# An antibody Fv against a Bacillus transposase

The starting design was an antibody Fv of 234 residues, modelled against two helical stretches and an adjoining loop of a Bacillus transposase. Every structure and binding outcome here came from prediction, and none was measured.

Target sequence: MKNHTRNSKGQLLQTNKKWSHLKQKQSETVSNWLREAYIEKIKVHNRRVKPREHEDVLEKVMSKIYDREIWIPDYEVEKYYKGKINKWYNKHISLEEKNDKKEQI

Starting design: VH: QVHLQQSGAELLRPGTSVKMSCKASGYTPRILRIGWTKQRPGHGLEWIGDIVPVSNIVNYNEKFKGKATLTADKSSSTAYMQFSSLTSEDSAIYYCARLKLFQGGSIVMAYWGQGTSVTVSS VL: DIILTQDELSNPVTSGESVSISCRSSKSLVDDDGNSYLNWFLQRPGQSPQLLIYLASERFSGVSDRFSGSGSGTDFTLEISRVKAEDVGVYYCQQDLNEQYTFGGGTKLEIK

The two are predicted to dock like this:
């Protein structure tokens, strides 16, 4: 992303910004916020996350995104989040299995 | 490995209540979800409900709402089930089980206690 | 409510034989992820139930490979190869779709 489109008043338009346009540090930070909030929902409910709880995760993280002035549309964050939750779930289950085995010894 | 120790047998009169316990031992005290199941003689298994001790969130079988009360004490790794207004239909073996969260999202009663026998007689 | 139906075994079981136990569901047990949410348990005489199979076909840790689950949707089968005396007991199917668990009526396995 080298150039920003400007409207007739000279204002920057970022309506087409994609997840892939984030700087690496920004995308890692947002990804960690999403993962941590998602895993906390699993710990509280001890099950897969339901639709309202997904909304809670996204609302919390979008508030942090706004506070840090990270320019990304909410639908791009939601798309990224939905693409990652199965991997985060499976990794969480695998880590719980390792902890169970280690403590049985 | 995983061990759930349930409280001892109960002999009770109709109209009273009973509170039985289920204590986790033999591994980390992380009790993620504990479920309860009823088994009457000559009958199959019937799920009563389950509890997430860390959050005290309870999920009941509709048939047992108002009859069963599930609680947990995180500090002692113990779950409890109380039955009220006992009748002869409540005479059964009651099992607790640790529900395990699996890949794919299945939640299954993977580790069972030894059962608590409850007899309600007049 | 999801109703699970298990048939009685019609034939005597001889040690070393293979046996199939069926479970039929009143509703599909397939969720949006394509998995069938059906589990199998064994309760030996005088013992607590023990988990054998979850997600229709996945063996639980420590369960012999003589136990095999199959099926999808509404029709499920538990296969026990080379039946042993330790396999005597009642086999229950159980669904965990929608966090409202129901069990089948059980299928008793006896060795003659």
């Amino acid at each position: 992303m080298k150039n920003h489109t400007r409207n007739s008043k000279g204002q920057l338009l970022q309506t087409n910004k994609k997840w892939s346009h984030l700087k690496q540090k920004q995308s890692e930070t947002v990804s960690n916020w999403l993962r941590e909030a998602y895993i906390e929902k699993i710990k509280v409910h001890n099950r897969r996350v339901k639709p309202r709880e997904h909304e809670d995760v996204l609302e919390k993280v979008m508030s942090k995104i706004y506070d840090r002035e990270i320019w990304i549309p909410d639908y791009e964050v939601e798309k990224y989040y939905k693409g990652k939750i199965n991997k985060w779930y499976n990794k969480h289950i695998s880590l719980e299995e390792k902890n169970d085995k280690k403590e049985q010894i | 490995q995983v061990h759930l120790q349930q409280s001892g047998a109960e002999l009770l009169r109709p109209g009273t209540s009973v509170k039985m316990s289920c204590k986790a031992s033999g591994y980390t005290p992380r009790i993620l979800r504990i479920g309860w199941t009823k088994q009457r003689p000559g009958h199959g298994l019937e799920w009563i409900g389950d509890i997430v001790p860390v959050s005290n969130i309870v999920n009941y079988n509709e048939k047992f709402k108002g009859k069963a009360t599930l609680t947990a004490d995180k500090s002692s790794s113990t779950a409890y089930m109380q039955f009220s207004s006992l009748t002869s239909e409540d005479s059964a073996i009651y099992y607790c089980a640790r529900l395990k969260l699996f890949q794919g999202g299945s939640i299954v009663m993977a580790y069972w206690g030894q059962g608590t026998s409850v007899t309600v007689s007049s | 409510d999801i109703i699970l139906t298990q048939d009685e075994l019609s034939n005597p079981v001889t040690s070393g034989e293979s046996v199939s136990i069926s479970c039929r569901s009143s509703k599909s047990l397939v969720d949006d992820d394509g998995n069938s949410y059906l589990n199998w348990f064994l309760q030996r005489p005088g013992q607590s139930p023990q988990l054998l199979i979850y997600l229709a076909s996945e063996r639980f840790s420590g369960v012999s490979d003589r136990f095999s689950g199959s099926g999808s949707g509404t029709d499920f089968t538990l296969e026990i190869s080379r039946v042993k005396a330790e396999d005597v007991g009642v086999y229950y199917c159980q669904q965990d779709l929608n966090e409202q668990y129901t069990f089948g009526g059980g299928t008793k396995l006896e060795i003659k």

Residues were numbered sequentially along each chain. Heavy-chain CDR-H3 lay across target N46, R47, Y89, N90 and I93, while CDR-H2 sat against target V44 to N46. Heavy-chain R30, R98 and K100 faced an acidic patch formed by target E96, E97, D100 and E103. Light-chain E99 paired with the basic target residues R47 and K50.

## The heavy-chain loops

Step 1 combined heavy-chain K100Y and F102I. The variant was predicted to be a worse binder than the parent. K100 had formed a salt bridge with target E97, and the backbone of F102 had hydrogen-bonded to target Y89. The variant could not be placed reliably. Losing the lysine's charge was a plausible cause, although the two replacements were not separated.

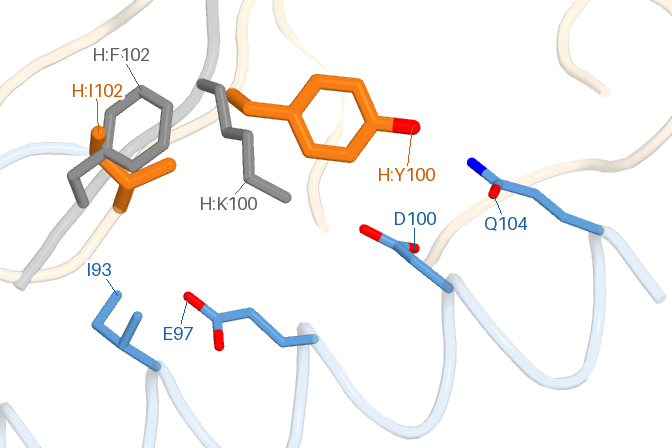
Heavy-chain K100Y and F102I with target I93, E97, D100 and Q104, showing old side chains in gray, new ones in orange and target residues in blue. The close-ups each come from a single predicted structure, whose polar contacts are dashed; a bond that most other predictions lack is treated as absent in the text.

Step 2 introduced heavy-chain Y27R, R30K and V52R. Predicted affinity was compromised. Y27 had held no stable contact, R30 had paired with target E96, D100 and E103, and V52 had rested against target N46. No dependable pose emerged. A long, charged arginine at position 52 may have fitted poorly beside the target's basic loop, but any of the replacements could have contributed.

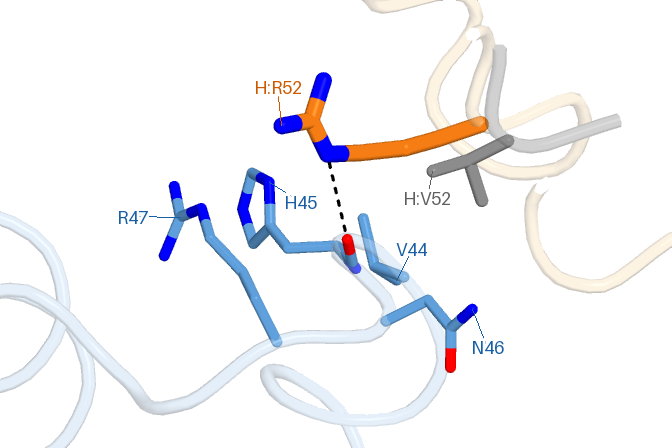
Heavy-chain V52R with target V44, H45, N46 and R47.

Step 3 made heavy-chain L101V alone. Per the model, it probably lowered affinity for the target by a large margin. The leucine had nestled among target N46, R47, Y89 and I93, spanning loop and helix, and the variant's binding position was uncertain. Valine is shorter and branches closer to the backbone, so it probably could not fill the same space.

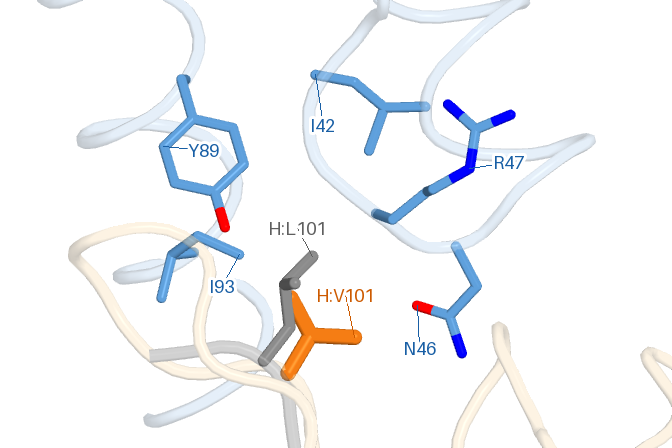
Heavy-chain L101V with target I42, N46, R47, Y89 and I93.

Step 4 tried heavy-chain R98G. As far as predicted binding went, it was detrimental. R98 had formed a salt bridge with target D100, and no trustworthy complex was obtained without it. Glycine removed the charge and may also have loosened the base of CDR-H3.

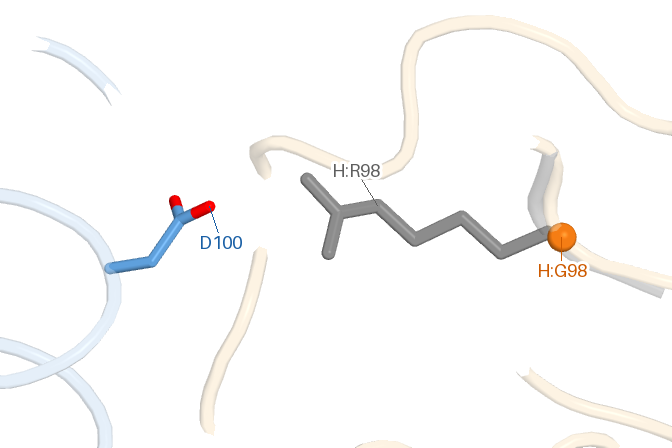
Heavy-chain R98G with target D100.

Step 5 paired heavy-chain V54L with L101I. The variant was modelled as a far worse binder than the parent. V54 had only grazed target K43 and V44, whereas L101 had sat centrally, and the new contacts could not be established. Isoleucine shares valine's branching near the backbone. Together with step 3, this suggested that leucine's shape mattered, though a cost from V54L remained possible.

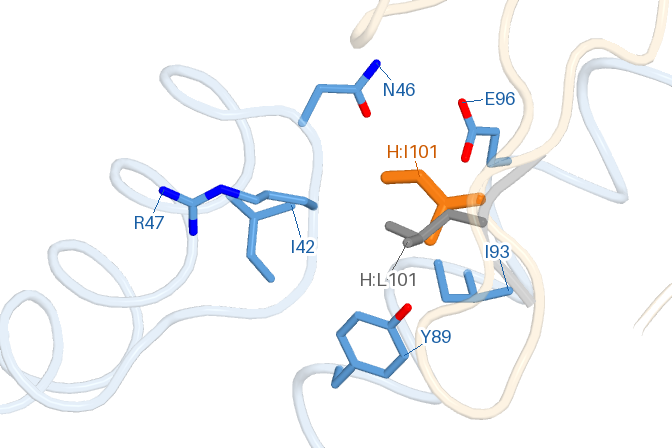
Heavy-chain L101I with target residues including N46, R47, Y89 and I93.

Step 6 combined heavy-chain S55L and K100S. Computed affinity was severely compromised, and the starting design remained the parent. S55 had hydrogen-bonded to the backbone of target V44, and K100 had paired with target E97. The variant had no reliable pose, but leucine lacks a hydroxyl and serine lacks a charge, so either loss could have mattered.

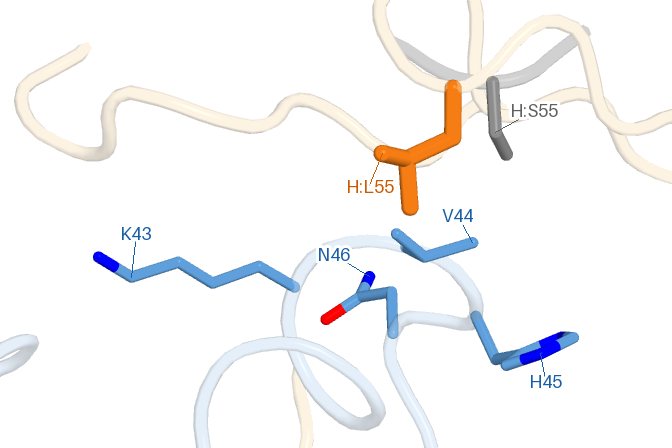
Heavy-chain S55L, laid onto the parent's pose, with target K43, V44, H45 and N46.

Step 7 made heavy-chain S106A. Per the model, it probably boosted affinity, and the variant became the parent. The serine had made no lasting contact, and the alanine only brushed target Y89. Heavy-chain R30 gained packing against target E103, while heavy-chain T28 lost its hydrogen bond to that residue and heavy-chain I57 left target H45. These shifts did not clearly explain the gain.

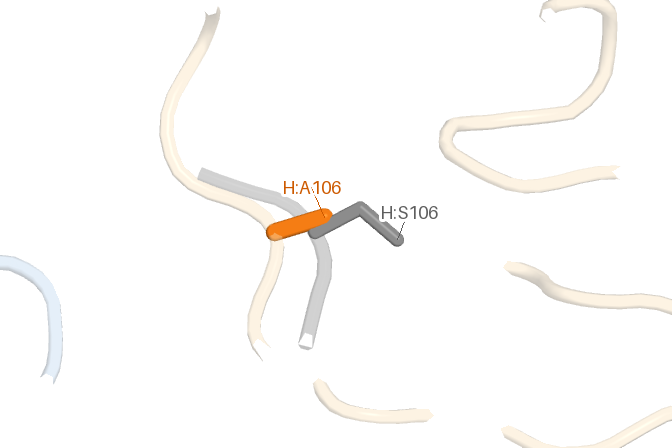
Heavy-chain S106A, with no target residue near enough to draw.

## CDR-H1 and the light-chain loops

Step 8 joined heavy-chain P29F to light-chain Y37L. For predicted binding, the pair was detrimental and was dropped. P29 had lightly touched target E103, and Y37 had lain against target R48. Neither new residue held a contact. Heavy-chain R30 also lost its packing against target N99 and E103 and its salt bridge to E103. Removing an aromatic face from beside the target arginine, or reshaping CDR-H1, could have been responsible.

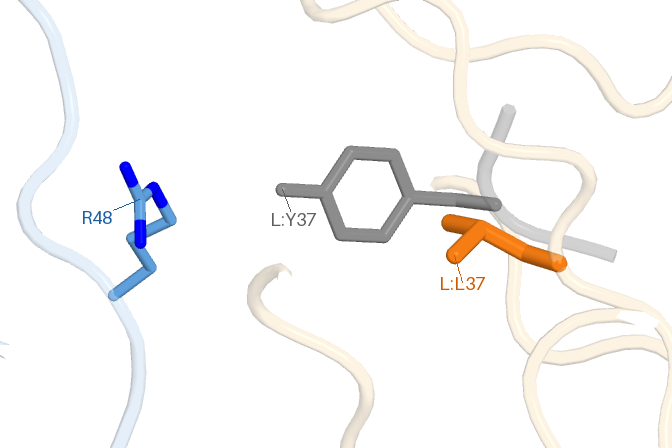
Light-chain Y37L with target R48.

Step 9 brought together heavy-chain R30P and I107V and light-chain D96S. The variant was predicted to be a better binder than the parent and replaced it. P30 gave up the arginine's salt bridges to target E96 and E103, V107 kept the packing against target R47, and S96 lost a backbone hydrogen bond to target R48.

Heavy-chain R33 also lost its hydrogen bond to the backbone of target H45, but no longer sat close to the like charge of target R47. Reduced repulsion or a proline-stiffened loop may have outweighed the lost contacts, though no single replacement could be credited.

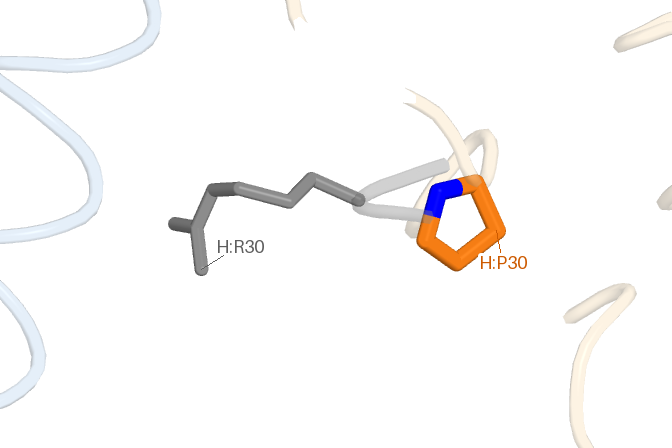
Heavy-chain R30P, with the earlier binder laid onto the new pose and no target residue near enough to draw.

Step 10 tried heavy-chain T28I. Predicted affinity was badly compromised. Neither the threonine in this parent nor the isoleucine engaged the target consistently. Elsewhere, heavy-chain Q103 gained a hydrogen bond to target S94, and heavy-chain V52 lost its packing against target N46. The contacts did not account for so large a drop.

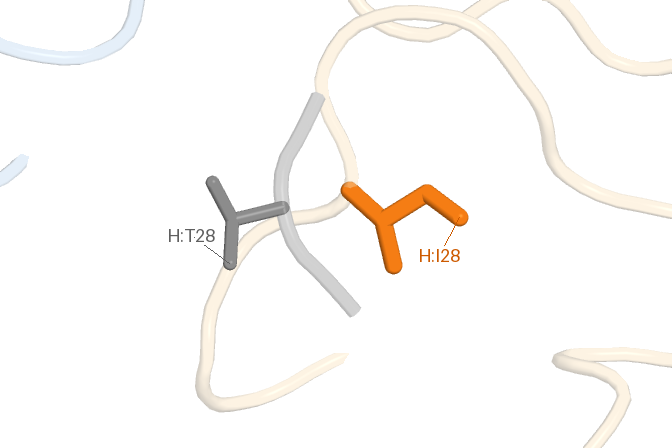
Heavy-chain T28I, with the earlier binder laid onto the new pose and no target residue within drawing range.

Step 11 made light-chain E99S. According to the model, it probably lowered affinity sharply. The glutamate had both lain against target R47 and formed a salt bridge with it, whereas the serine held no contact. A short, neutral side chain apparently lacked the reach and charge that suited this basic loop.

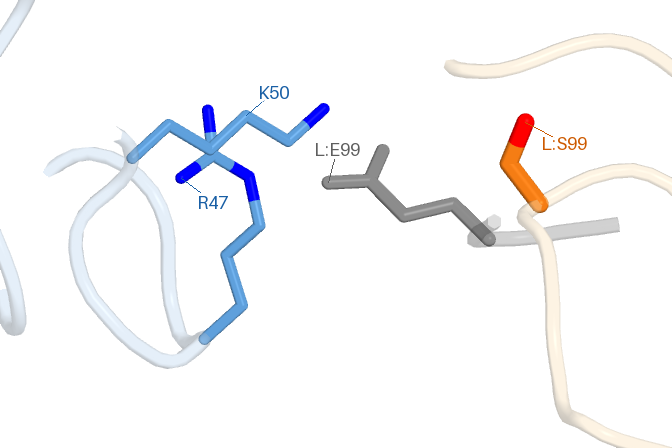
Light-chain E99S with target R47 and K50.

## Around target K43 to R48

Step 12 combined heavy-chain T28I and R33S. As far as modelled binding went, the pair was roughly neutral, and the parent was kept. S33 still sat against target N46 but lost the arginine's hydrogen bond to its backbone. Heavy-chain L99 gained a backbone hydrogen bond to target N46, and heavy-chain Q103 bonded to target S94. Heavy-chain V52 came away from target N46, and light-chain E99 lost its salt bridge to target R47. Since T28I alone had been very costly in the same parent, R33S appeared to compensate for it.

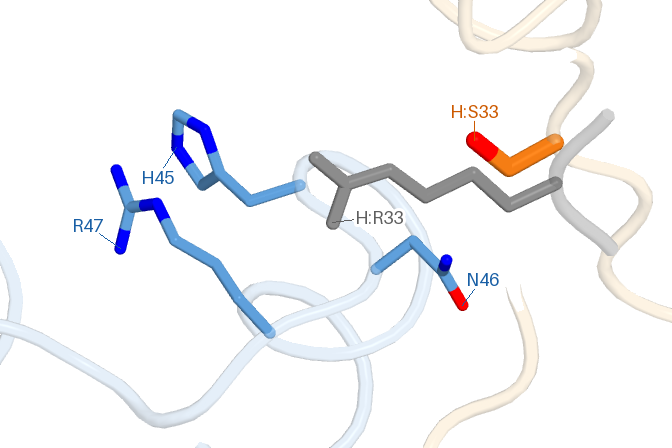
Heavy-chain R33S with target H45, N46 and R47.

Step 13 tested heavy-chain R33A alone. The variant was computed to be a better binder than the parent and was carried forward. Alanine kept the packing against target N46 while giving up the hydrogen bond to its backbone. As with serine, heavy-chain L99 gained a backbone hydrogen bond to N46. A small residue at position 33 probably let this target asparagine settle against CDR-H3, and it also removed a positive charge near the basic loop.

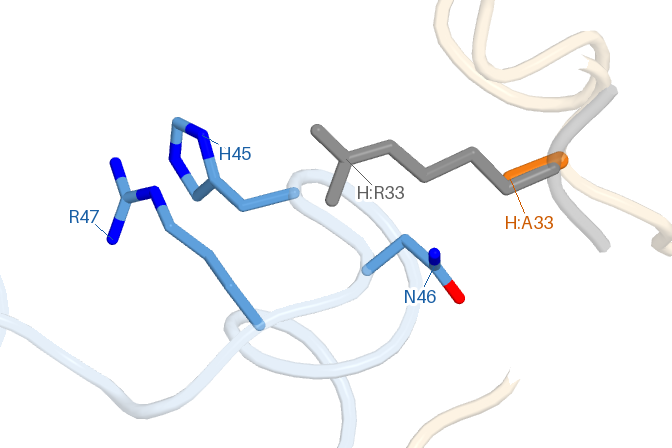
Heavy-chain R33A with target H45, N46 and R47.

Step 14 made heavy-chain P53V. Predicted affinity was essentially unaltered, and the replacement was not kept. Neither residue had a persistent target contact. Heavy-chain V52 shifted from target N46 to H45, heavy-chain Q1 and I31 met target Q104 and K43 respectively, and heavy-chain Q103 lost its packing against target N90. These rearrangements seemed to balance out.

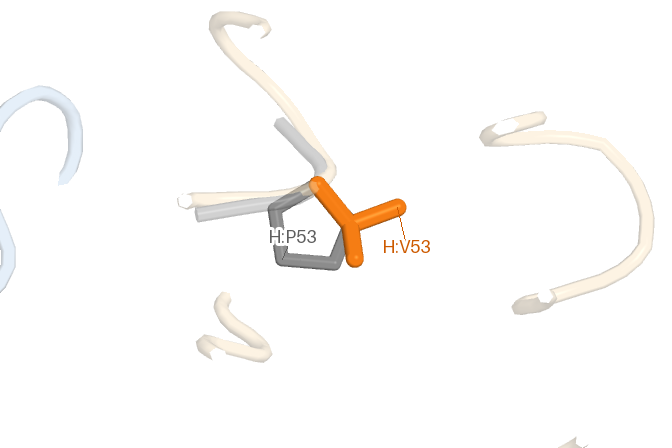
Heavy-chain P53V, with no target residue close enough to show.

Step 15 paired heavy-chain I31G with light-chain Y37F. Per the model, the pair probably boosted affinity, and both replacements were kept. I31 had made no stable contact, while G31 lightly touched target K43 and N46. F37 lost the tyrosine's hydrogen bond to target R48 and only grazed that residue.

Heavy-chain P30 and I57 gained packing against target K43 and H45 respectively, and heavy-chain Q103 bonded to target S94. Heavy-chain V52 and L101 no longer rested on target N46. Glycine may have let CDR-H1 sit closer, but its effect was not separated from that of Y37F.

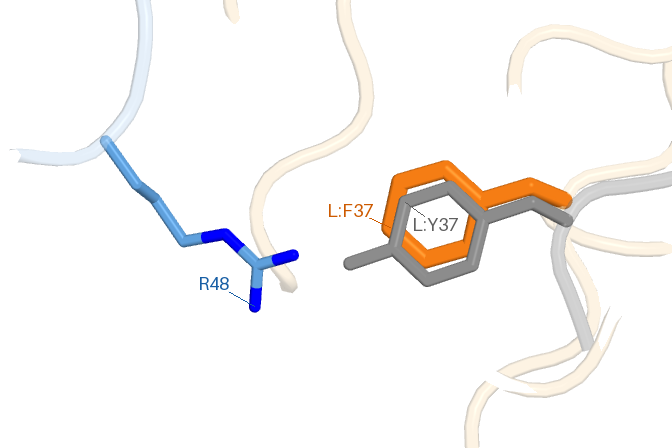
Light-chain Y37F with target R48.

## The whole interface

The step 15 variant was the best design overall. It was predicted to bind far better than the start, with a confidently modelled interface. It carried heavy-chain R30P, I31G, R33A, S106A and I107V, and light-chain Y37F and D96S.

Final design: VH: QVHLQQSGAELLRPGTSVKMSCKASGYTPPGLAIGWTKQRPGHGLEWIGDIVPVSNIVNYNEKFKGKATLTADKSSSTAYMQFSSLTSEDSAIYYCARLKLFQGGAVVMAYWGQGTSVTVSS VL: DIILTQDELSNPVTSGESVSISCRSSKSLVDDDGNSFLNWFLQRPGQSPQLLIYLASERFSGVSDRFSGSGSGTDFTLEISRVKAEDVGVYYCQQSLNEQYTFGGGTKLEIK

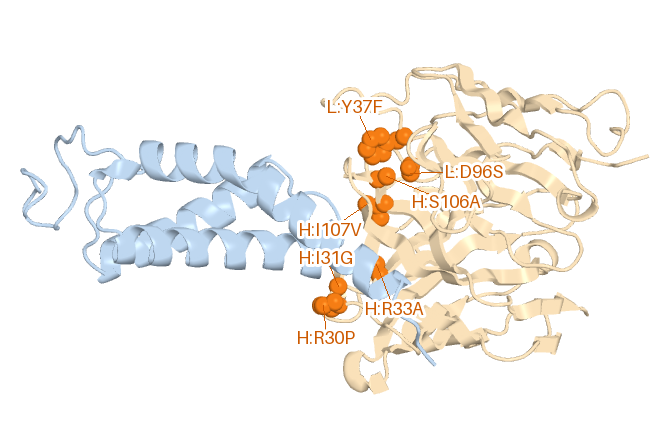
The final complex, with the target in pale blue, the binder in pale orange and side chains that differ from the start as orange spheres.

The predictions favored a leucine at heavy-chain 101, seated among target R47, Y89 and I93, with complementary charges on either side. Basic heavy-chain R98 and K100 met the acidic patch at target E97 and D100. Acidic light-chain E99 lay against target R47 and paired with K50, while light-chain D31 and D33, which were never varied, paired with target R48.

Beside target N46, the predictions favored a small, uncharged residue at heavy-chain 33. Alanine was also preferred to serine at heavy-chain 106. Support for a hydrogen-bonding serine at heavy-chain 55, proline and glycine at heavy-chain 30 and 31, and an aromatic ring at light-chain 37 was less direct, since it came from combined replacements.

The changes to avoid, on these predictions, were β-branched residues at heavy-chain 101, heavy-chain T28I on its own, and loss of charge at heavy-chain 98, light-chain 99 and probably heavy-chain 100. Not every charged contact needed keeping, as predicted binding improved in the steps that replaced the CDR-H1 arginines with proline and alanine.